# Varying a minibinder against biotin synthase

The surface covered by this binder ran along a β-strand of the target, across a largely hydrophobic helix face beside it, and out to the surrounding loops. The target was the radical SAM core domain of biotin synthase from Nitrobacter hamburgensis. Every structure and binding outcome here was predicted by computer, and none was measured.

The target sequence: NHVETANLLSIKTGGCPEDCGYCSQSAHYDSGVKATKLMDREAVIETARRARDAGASRFCMAAAWRNPKDRDLDRVCDMVSAVKELGLETCATLGMLTPDQARRLHDAGLDFYNHNVDTSPEFYGNIITTRTMQDRIDTLAHAREAGLKVCCGGIIGLGEQVGDRLGMLMLLANLPAHPESVPINMWNEVKSVPVNDTAERPDPIALVRMIAVARIMMPR

The starting minibinder, 66 residues long: MTVKEVKELLKKLKPELKELGAEQRAEMPDGAIVQFDFDTDELINPNGEAEPDQEIKFIQLTFIKR

Structure prediction before any mutation:
């Protein structure tokens, strides 16, 4: 079986105003990641072309933003259209979106929007204080309403209890439509972020258990 | 965990992961996503193989809706 791969390009790194306790991109922590400007369109295209030639079927673009400004969104839409013309599926993670922004991305050719909820509603405020769980849910709704497919998952090993892992999956299962994919990440340490100082690494079997539970809760 | 350690972990979990039909990936500190190849037991990215000593930021399993 040929394995299809997705390539993720950080089109803007560092300087994110969010305080996510695990995130190397946050301006709140000195993780060693430098803030950069949004990449030039041509650099993005060249990277996507290389990924396609190497066998990738999907190209994902991530920016370290709370939410995109409209002029930056114009540039990202141009990138999306250009990458789509290369024959790749397109995915983006740009922070919170308004309904209009989600529609503009869809019209530019974006196939998937990735926007995680990270953890349960009950635990969320322990790791993020600069935006709410409702803000994340609103963006998922805006993306879905615009016709984007949604990738939405979370992270374990942030100090949460097992019940928080189940609570996260319950949140996803109770959304009006289940996400097309649910990436579950196990934290493995990032230099100089707060979670490194307090959280213990979970047993990797917990990751497998979460996927099994997700399949039961979201069988389709 | 390093690339080497993650590969050994995923290899050990391979029967369970195949039964569940989950995609198996790892995220590098720079954000690059690599996929575990069940046939070779390697973490693969479009531009080559990950170095054994590199640290892995996240181990990701993805449930995909049918």
């Amino acid at each position: 079986n040929h394995v299809e791969t997705a390539n993720l390009l950080s089109i803007k790194t560092g300087g994110c105003p969010e305080d996510c306790g695990y995130c190397s991109q946050s301006a709140h922590y000195d993780s060693g990641v430098k803030a950069t400007k949004l990449m030039d369109r041509e650099a993005v295209i060249e990277t996507a072309r290389r990924a396609r030639d190497a066998g990738a079927s999907r190209f994902c673009m991530a920016a370290a933003w709370r939410n995109p400004k409209d002029r930056d969104l114009d540039r990202v839409c141009d990138m999306v259209s250009a990458v789509k013309e290369l024959g790749l599926e397109t995915c983006a993670t740009l922070g919170m979106l308004t309904p209009d922004q989600a529609r503009r991305l869809h019209d530019a050719g974006l196939d998937f929007y990735n926007h995680n909820v990270d953890t349960s509603p009950e635990f969320y405020g322990n790791i993020i204080t600069t935006r709410t769980m409702q803000d994340r849910i609103d963006t998922l709704a805006h993306a879905r309403e615009a016709g984007l497919k949604v990738c939405c998952g979370g992270i374990i090993g942030l100090g949460e209890q097992v019940g928080d892992r189940l609570g996260m999956l319950m949140l996803l299962a109770n959304l009006p439509a289940h996400p097309e994919s649910v990436p579950i990440n196990m934290w493995n340490e990032v230099k100089s972020v707060p979670v490194n100082d307090t959280a213990e690494r979970p047993d990797p079997i917990a990751l497998v258990r979460m996927i099994a539970v997700a399949r039961i809760m979201m069988p389709r | 965990m390093t690339v080497k350690e993650v590969k050994e972990l995923l290899k050990k979990l391979k029967p369970e992961l195949k039964e569940l039909g989950a995609e198996q990936r790892a995220e590098m500190p720079d954000g690059a996503i690599v996929q575990f190849d069940f046939d070779t037991d390697e973490l693969i990215n479009p531009n080559g193989e990950a170095e054994p000593d590199q640290e892995i930021k996240f181990i990701q399993l993805t449930f995909i809706k049918r």

In the starting model, the binder's fourth strand paired with the target backbone from Val182 to Asn188, while its first helix rested on the target helix. Each step changed the best design so far, which we will call the template.

## Pro46→Leu and Ile64→Thr

The first step changed Pro46, in the binder's third strand, to leucine, and Ile64, in the fourth, to threonine. The proline had only grazed target Thr5, Asn7 and Ala54, and the isoleucine had brushed Glu180, Ser181 and Arg215.

The binder with both changes was a stronger predicted hit and became the template. Leu46 lay against target Arg50 and Ala51, with a backbone hydrogen bond to Arg50, and Thr64 bonded to target Ser181. Firmer contacts at either site may have helped, but the two changes were not separated.

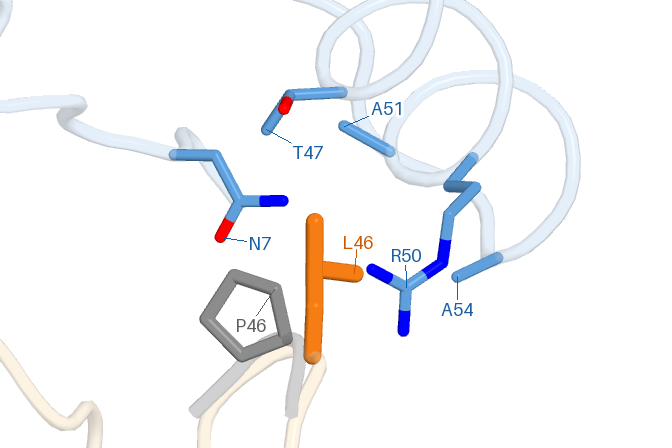
Pro46→Leu near target Asn7, Arg50 and Ala51, with the old binder laid onto the new pose, the old side chain gray, the new one orange and target residues blue. The close-ups each come from a single predicted structure, whose polar contacts are dashed; only those that persist from model to model count as bonds in the text.

## Ile59→Leu

Next, binder Ile59 became leucine. This fourth-strand residue had paired with the backbone of target Met186 and leaned on Met186 and Leu207.

Computationally, the variant bound favorably compared with the template, and Leu59 was carried forward. It kept the same partners, while elsewhere binder Asn47 reached target Leu8 and binder Glu55 bonded to target Asn188. Leucine branches farther from the backbone than isoleucine and perhaps fitted this hydrophobic patch better, though the local contacts showed no difference.

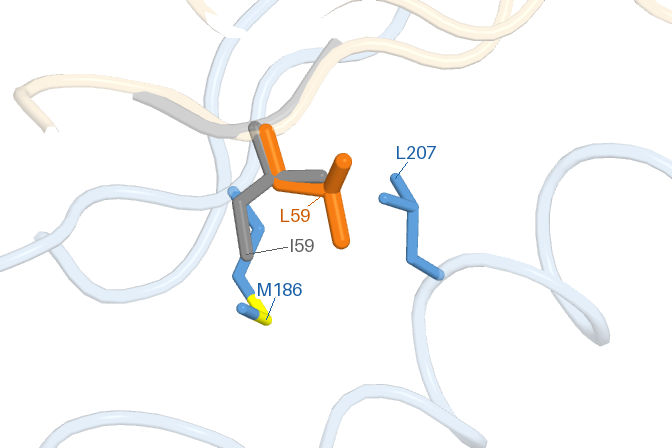
Ile59→Leu beside target Met186 and Leu207.

## Leu59→Asn

The same position, still against target Met186 and Leu207, then went from leucine to asparagine.

The mutation severely compromised predicted affinity, and Leu59 stayed. The binder could not be placed reliably, so there were no new contacts to read. Asparagine is close to leucine in size but polar, and the likely cost was burying an amide between nonpolar side chains.

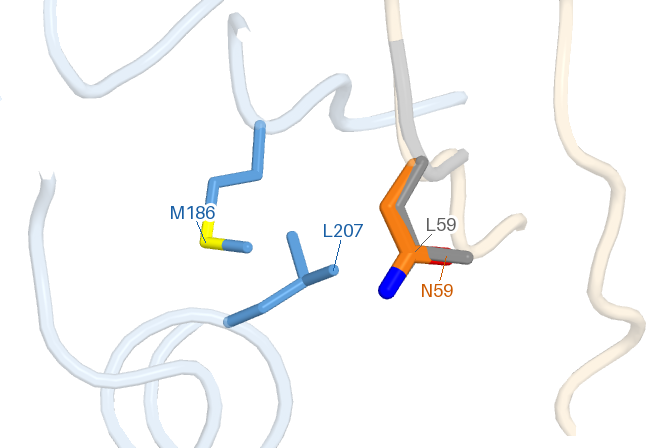
Leu59→Asn with target Met186 and Leu207.

## Ile56→Lys

Binder Ile56, in the loop leading into the fourth strand, became lysine. It had rested on target Asn188 and made a backbone hydrogen bond to it.

Relative to the template, the change seemed to strongly disfavor complex formation in the model, and it was dropped. No trustworthy arrangement of the complex emerged. Possibly the branched, hydrophobic isoleucine steadied the entrance to the strand in a way that a flexible, charged lysine could not.

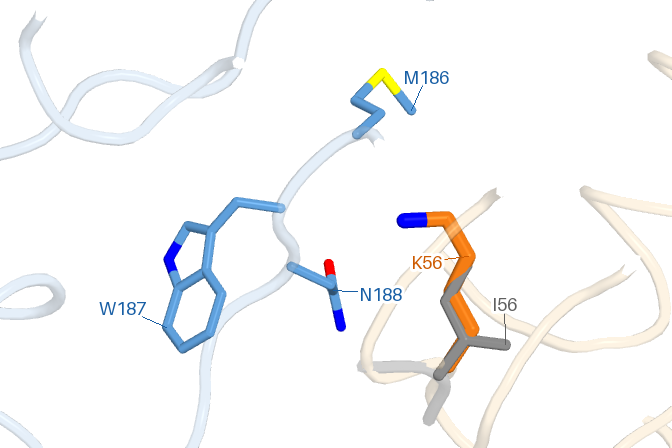
Ile56→Lys with target Met186, Trp187 and Asn188.

## Phe63→Tyr and Lys65→Arg

At the strand's other end, binder Phe63 became tyrosine, and Lys65, in the following loop, became arginine. The ring had sat among target Val182, Ile211, Ala214, Arg215 and Met218. The lysine had touched target His178, Glu180 and Arg220, bonding to the backbone of the latter two.

The predicted outcome was a more stable complex, and both changes joined the template. Tyr63 kept most of the ring's contacts and added a hydrogen bond to the backbone of target Met218. Arg65 stayed paired with target Glu180 and bonded to the backbone of Pro219 in place of Arg220. A hydroxyl and a guanidinium both suit a loop's exposed backbone, so either could have contributed.

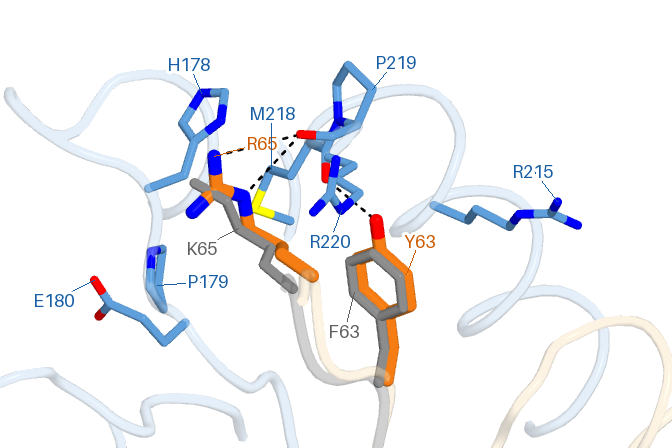
Phe63→Tyr and Lys65→Arg among target His178, Glu180, Met218 and Pro219.

## Leu46→Phe and Lys57→Pro

This step put phenylalanine at binder position 46 and proline at 57, where the fourth strand began. Leu46 by now only skimmed target Ala6, Asn7 and Leu8. Lys57 had bonded to target Ser24, paired with Asn188 and lain against Val190.

This binder was a far weaker predicted hit and was set aside. Phe46 touched target Asn7 and Ala54. Pro57 kept the Asn188 and Val190 contacts but lost Ser24, and binder Ile56 no longer rested on Asn188. Proline, rigid and unable to donate a hydrogen bond, was the likelier cause, though this pair alone could not show it.

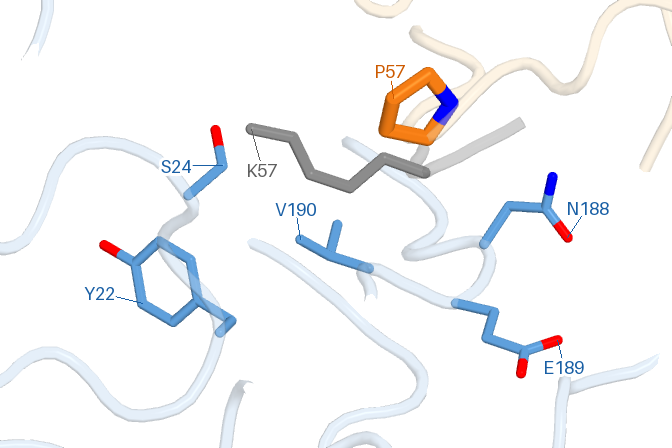
Lys57→Pro near target Ser24, Asn188 and Val190.

## Lys57→Leu and Arg65→Tyr

Binder Lys57, the partner of target Ser24, next became leucine. Arg65, which had touched target His178 and bonded to the Pro219 backbone, became tyrosine.

Computationally, the pair bound unfavorably compared with the template and was not kept. Both positions retained their backbone pairing, with Leu57 against target Val190 and Tyr65 against Pro179 and Arg220. The hydrogen bonds to Ser24 and Pro219 were gone, which may explain the decline. A new salt bridge from binder Arg66 to target Glu4 came with a nearby like charge, target Arg58.

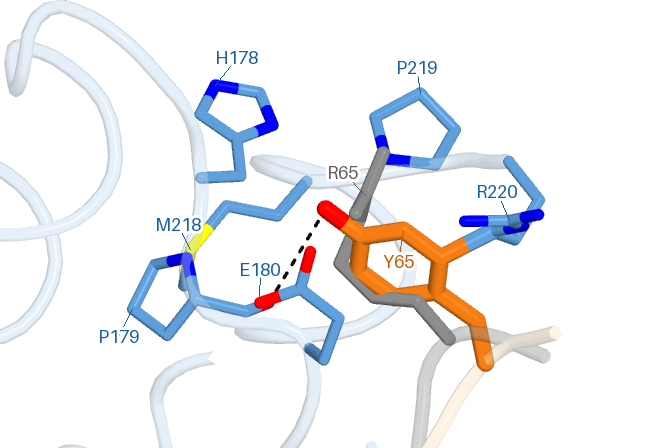
Arg65→Tyr near target Pro179, Glu180, Pro219 and Arg220.

## Leu46→Pro and Phe58→Asn

Here the loosely engaged binder Leu46 returned to proline, and Phe58 became asparagine. From the fourth strand, that ring had nestled among target Tyr22, Ile155, Asn185 and Trp187.

The mutations sharply compromised predicted affinity, so the template stood. Pro46 just grazed target Asn7, and Asn58 made only glancing contact from Asn185 to Asn188. A small polar residue probably left the ring's largely nonpolar site unfilled, although the proline may have shared the blame.

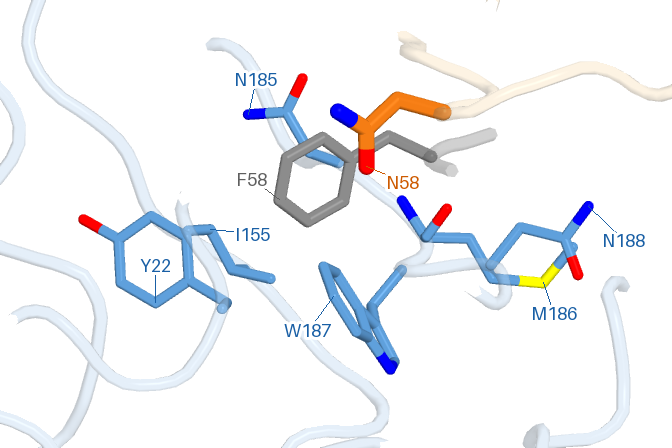
Phe58→Asn among target Tyr22, Ile155, Asn185 and Trp187.

## Ile56→Lys and Tyr63→Phe

Lysine was tried again at binder position 56, now with Tyr63 returned to phenylalanine. Ile56 had contacted target Asn188, and the tyrosine had bonded to the backbone of target Met218.

Relative to the template, the pair was predicted to heavily disfavor complex formation and was discarded. The model gave no dependable placement. Since Ile56→Lys had done the same alone, and earlier templates had carried Phe63, the lysine was probably responsible.

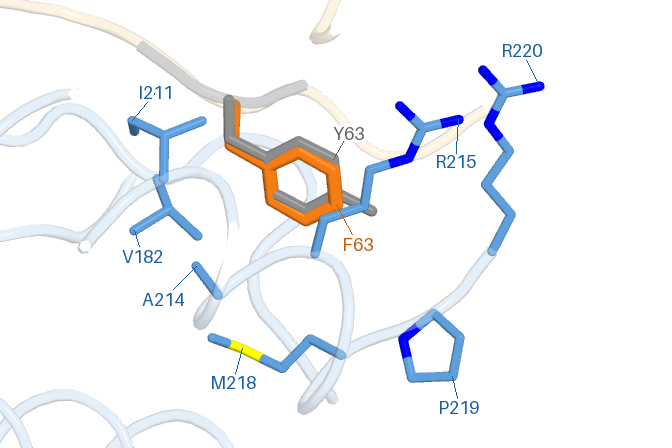
Tyr63→Phe with target Val182, Ile211, Arg215 and Met218.

## Pro29→Gln

Pro29, in a binder loop, became glutamine. It had touched target Val190 and made a backbone hydrogen bond to Ser24.

The computed outcome left the complex about as stable as before, and Pro29 remained. Gln29 lay against target Ser24 and Val190 and bonded to the backbone of Ser31, apparently an even trade.

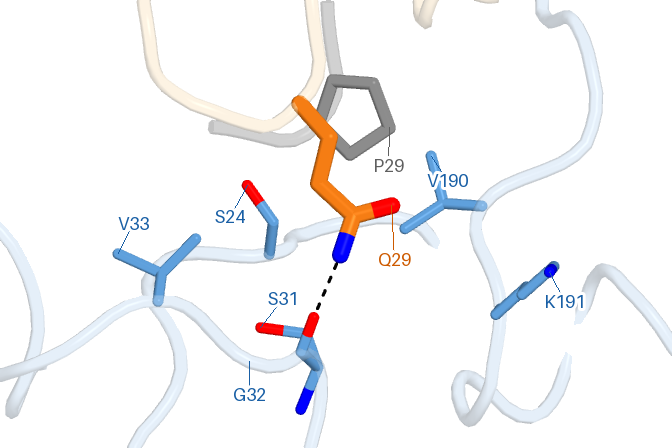
Pro29→Gln near target Ser24, Ser31 and Val190.

## Tyr63→Leu

Binder Tyr63 then became leucine. Its ring had lain between target Val182 and the helix residues Ile211, Ala214 and Arg215, with the hydroxyl reaching Met218.

The binder with Leu63 was a weaker predicted hit, so tyrosine stayed. Leucine preserved the backbone pairing and helix contacts, but lost the packing against Val182 and the bond to Met218. Binder Arg65 also lost its bond to target Pro219. The site seemed to prefer the reach of an aromatic side chain.

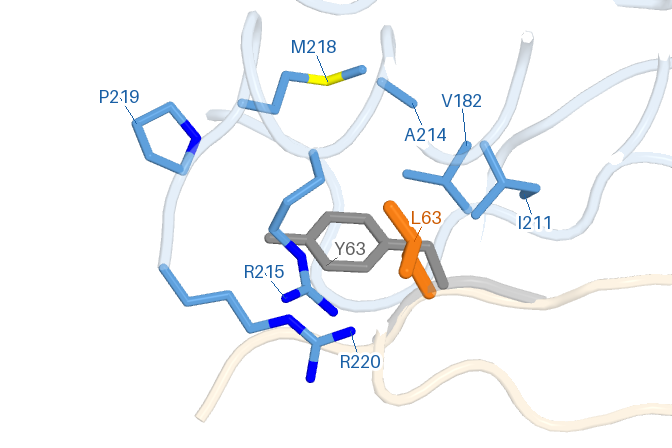
Tyr63→Leu among target Val182, Ile211, Ala214, Arg215 and Met218.

## Leu13→Phe

In the binder's first helix, Leu13 became phenylalanine. It had made only light contact with target Ile205 and Val208.

Computationally, this variant bound comparably to the template and was not adopted. Phe13 settled against both residues, and binder Leu17 reached Val208. However, binder Pro29 lost its bond to target Ser24, and Phe58 left target Tyr22, so gains and losses may have cancelled.

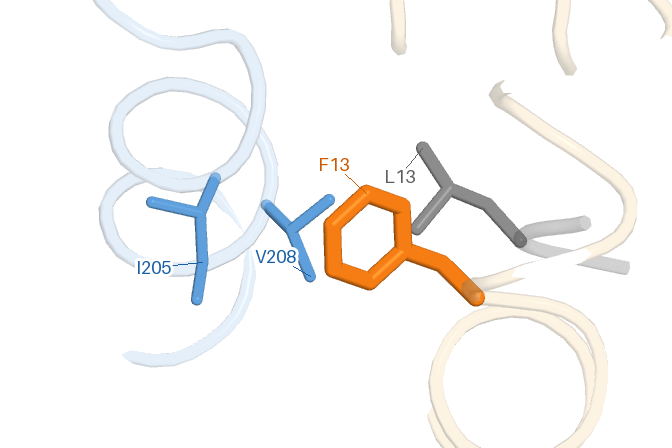
Leu13→Phe beside target Ile205 and Val208.

## Leu10→Gly and Thr64→Ile

Binder Leu10, a first-helix residue with no lasting target contact, became glycine. Thr64, which had bonded to target Ser181, returned to isoleucine.

The mutations boosted predicted affinity, and both entered the template. Gly10 stayed out of the interface, while Ile64 gave up Ser181 and made a backbone hydrogen bond to target Arg220. Binder Leu59 gained target Pro204, and Arg65 moved a bond from target Pro219 to Pro179. The strand may have seated differently, but the contacts did not settle why. Opposite changes at position 64 had now each appeared in a favorable pair.

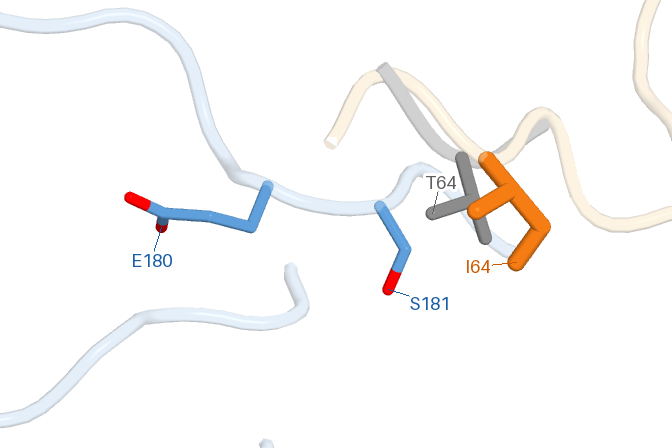
Thr64→Ile beside target Glu180 and Ser181.

## Gln60→Glu

Midway along the fourth strand, binder Gln60 became glutamate. It had touched target Pro183 and Asn185 and hydrogen-bonded to the latter.

Relative to the template, the change seemed to leave modelled complex formation essentially unaffected, and Gln60 was retained. Glutamate made the same contacts, suggesting that shape and a hydrogen-bond acceptor mattered more here than charge.

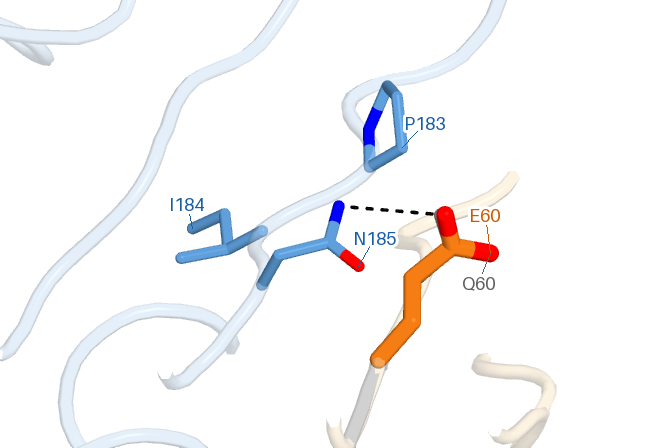
Gln60→Glu beside target Pro183, Ile184 and Asn185.

## Glu49→Gln and Arg65→Met

Binder Glu49, in a loop without steady target contact, became glutamine, and Arg65 became methionine. The arginine had bonded to the backbones of target His178 and Pro179 and lain against His178, Met218 and Pro219.

The predicted outcome was a less stable complex, and neither change was kept. Gln49 found no partner. Met65 still paired with target Glu180 and touched His178, Pro179 and Met218, but its side chain could not donate hydrogen bonds. As with tyrosine, losing arginine's bonds was a plausible cause, though neither replacement was tested alone.

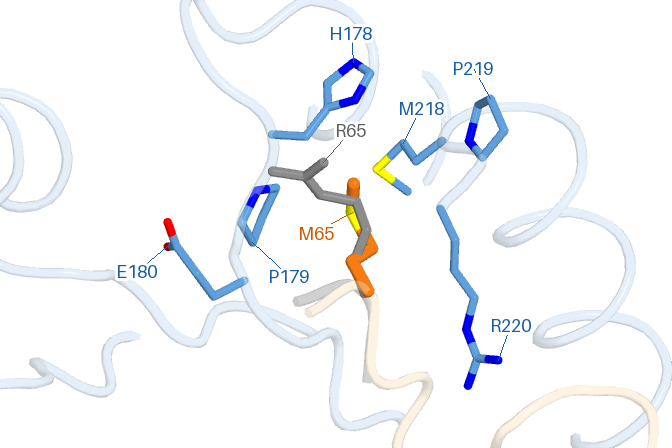
Arg65→Met among target His178, Pro179, Glu180 and Met218.

## Lys57→Pro

Binder Lys57, still contacting target Ser24, Asn188 and Val190, became proline with no accompanying change.

This binder was a much weaker predicted hit, and Lys57 stayed. Pro57 held on to Asn188 and Val190 but lost Ser24, while binder Met1 and Ile56 each lost a contact with Asn188. Proline alone was therefore enough for a large decline. The pair containing Leu57 had also lost Ser24 at less cost, so proline probably strained the strand's entrance as well.

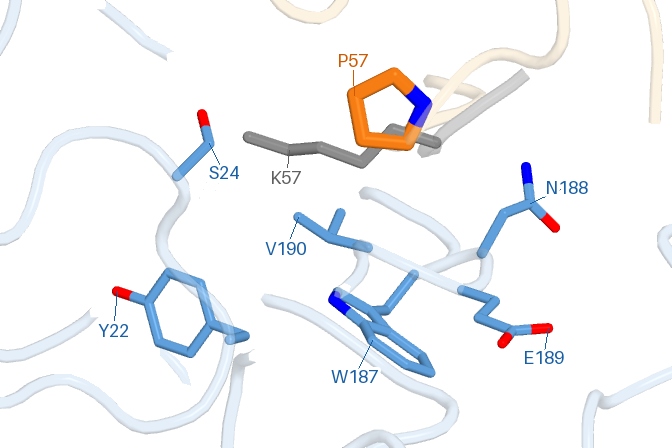
Lys57→Pro near target Ser24, Trp187, Asn188 and Val190.

## The resulting design and the target's preferences

The best design came from the Leu10→Gly and Thr64→Ile step and was predicted to bind far better than the start. Its net changes were Leu10→Gly, Pro46→Leu, Ile59→Leu, Phe63→Tyr and Lys65→Arg.

Its sequence: MTVKEVKELGKKLKPELKELGAEQRAEMPDGAIVQFDFDTDELINLNGEAEPDQEIKFLQLTYIRR

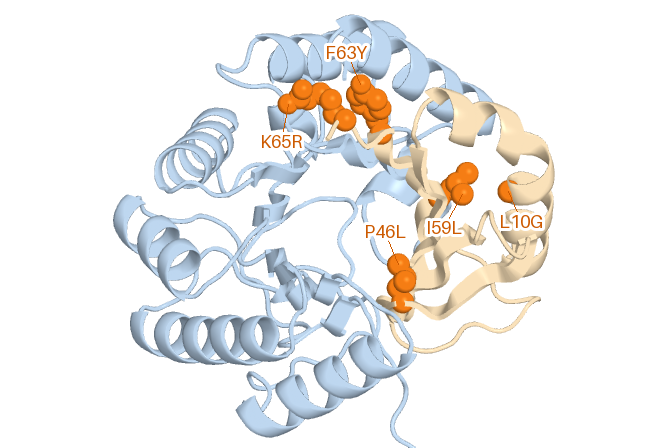
The final complex, with the target pale blue, the binder pale orange and side chains that differ from the start as orange spheres.

So what did this target want? The predictions favored a binder strand paired along target residues 182 to 188, with nonpolar side chains on both faces. Binder Phe58 met target Ile155 and Trp187, Leu59 met Met186 and Leu207, and an aromatic ring at 63 lay between Val182 and the helix. Binder leucines 9, 13, 20 and 61 also covered that helix, though only Leu13 was varied.

At the strand's ends, the predictions favored Ile56 and side chains able to hydrogen-bond to target loops: Lys57, Tyr63 and Arg65. They tolerated Phe13, Gln29 and Glu60. They argued against lysine at 56, proline at 57, asparagine at 59 and leucine at 63, and, from paired changes only, against a small polar residue at 58 or giving up arginine's hydrogen bonds at 65.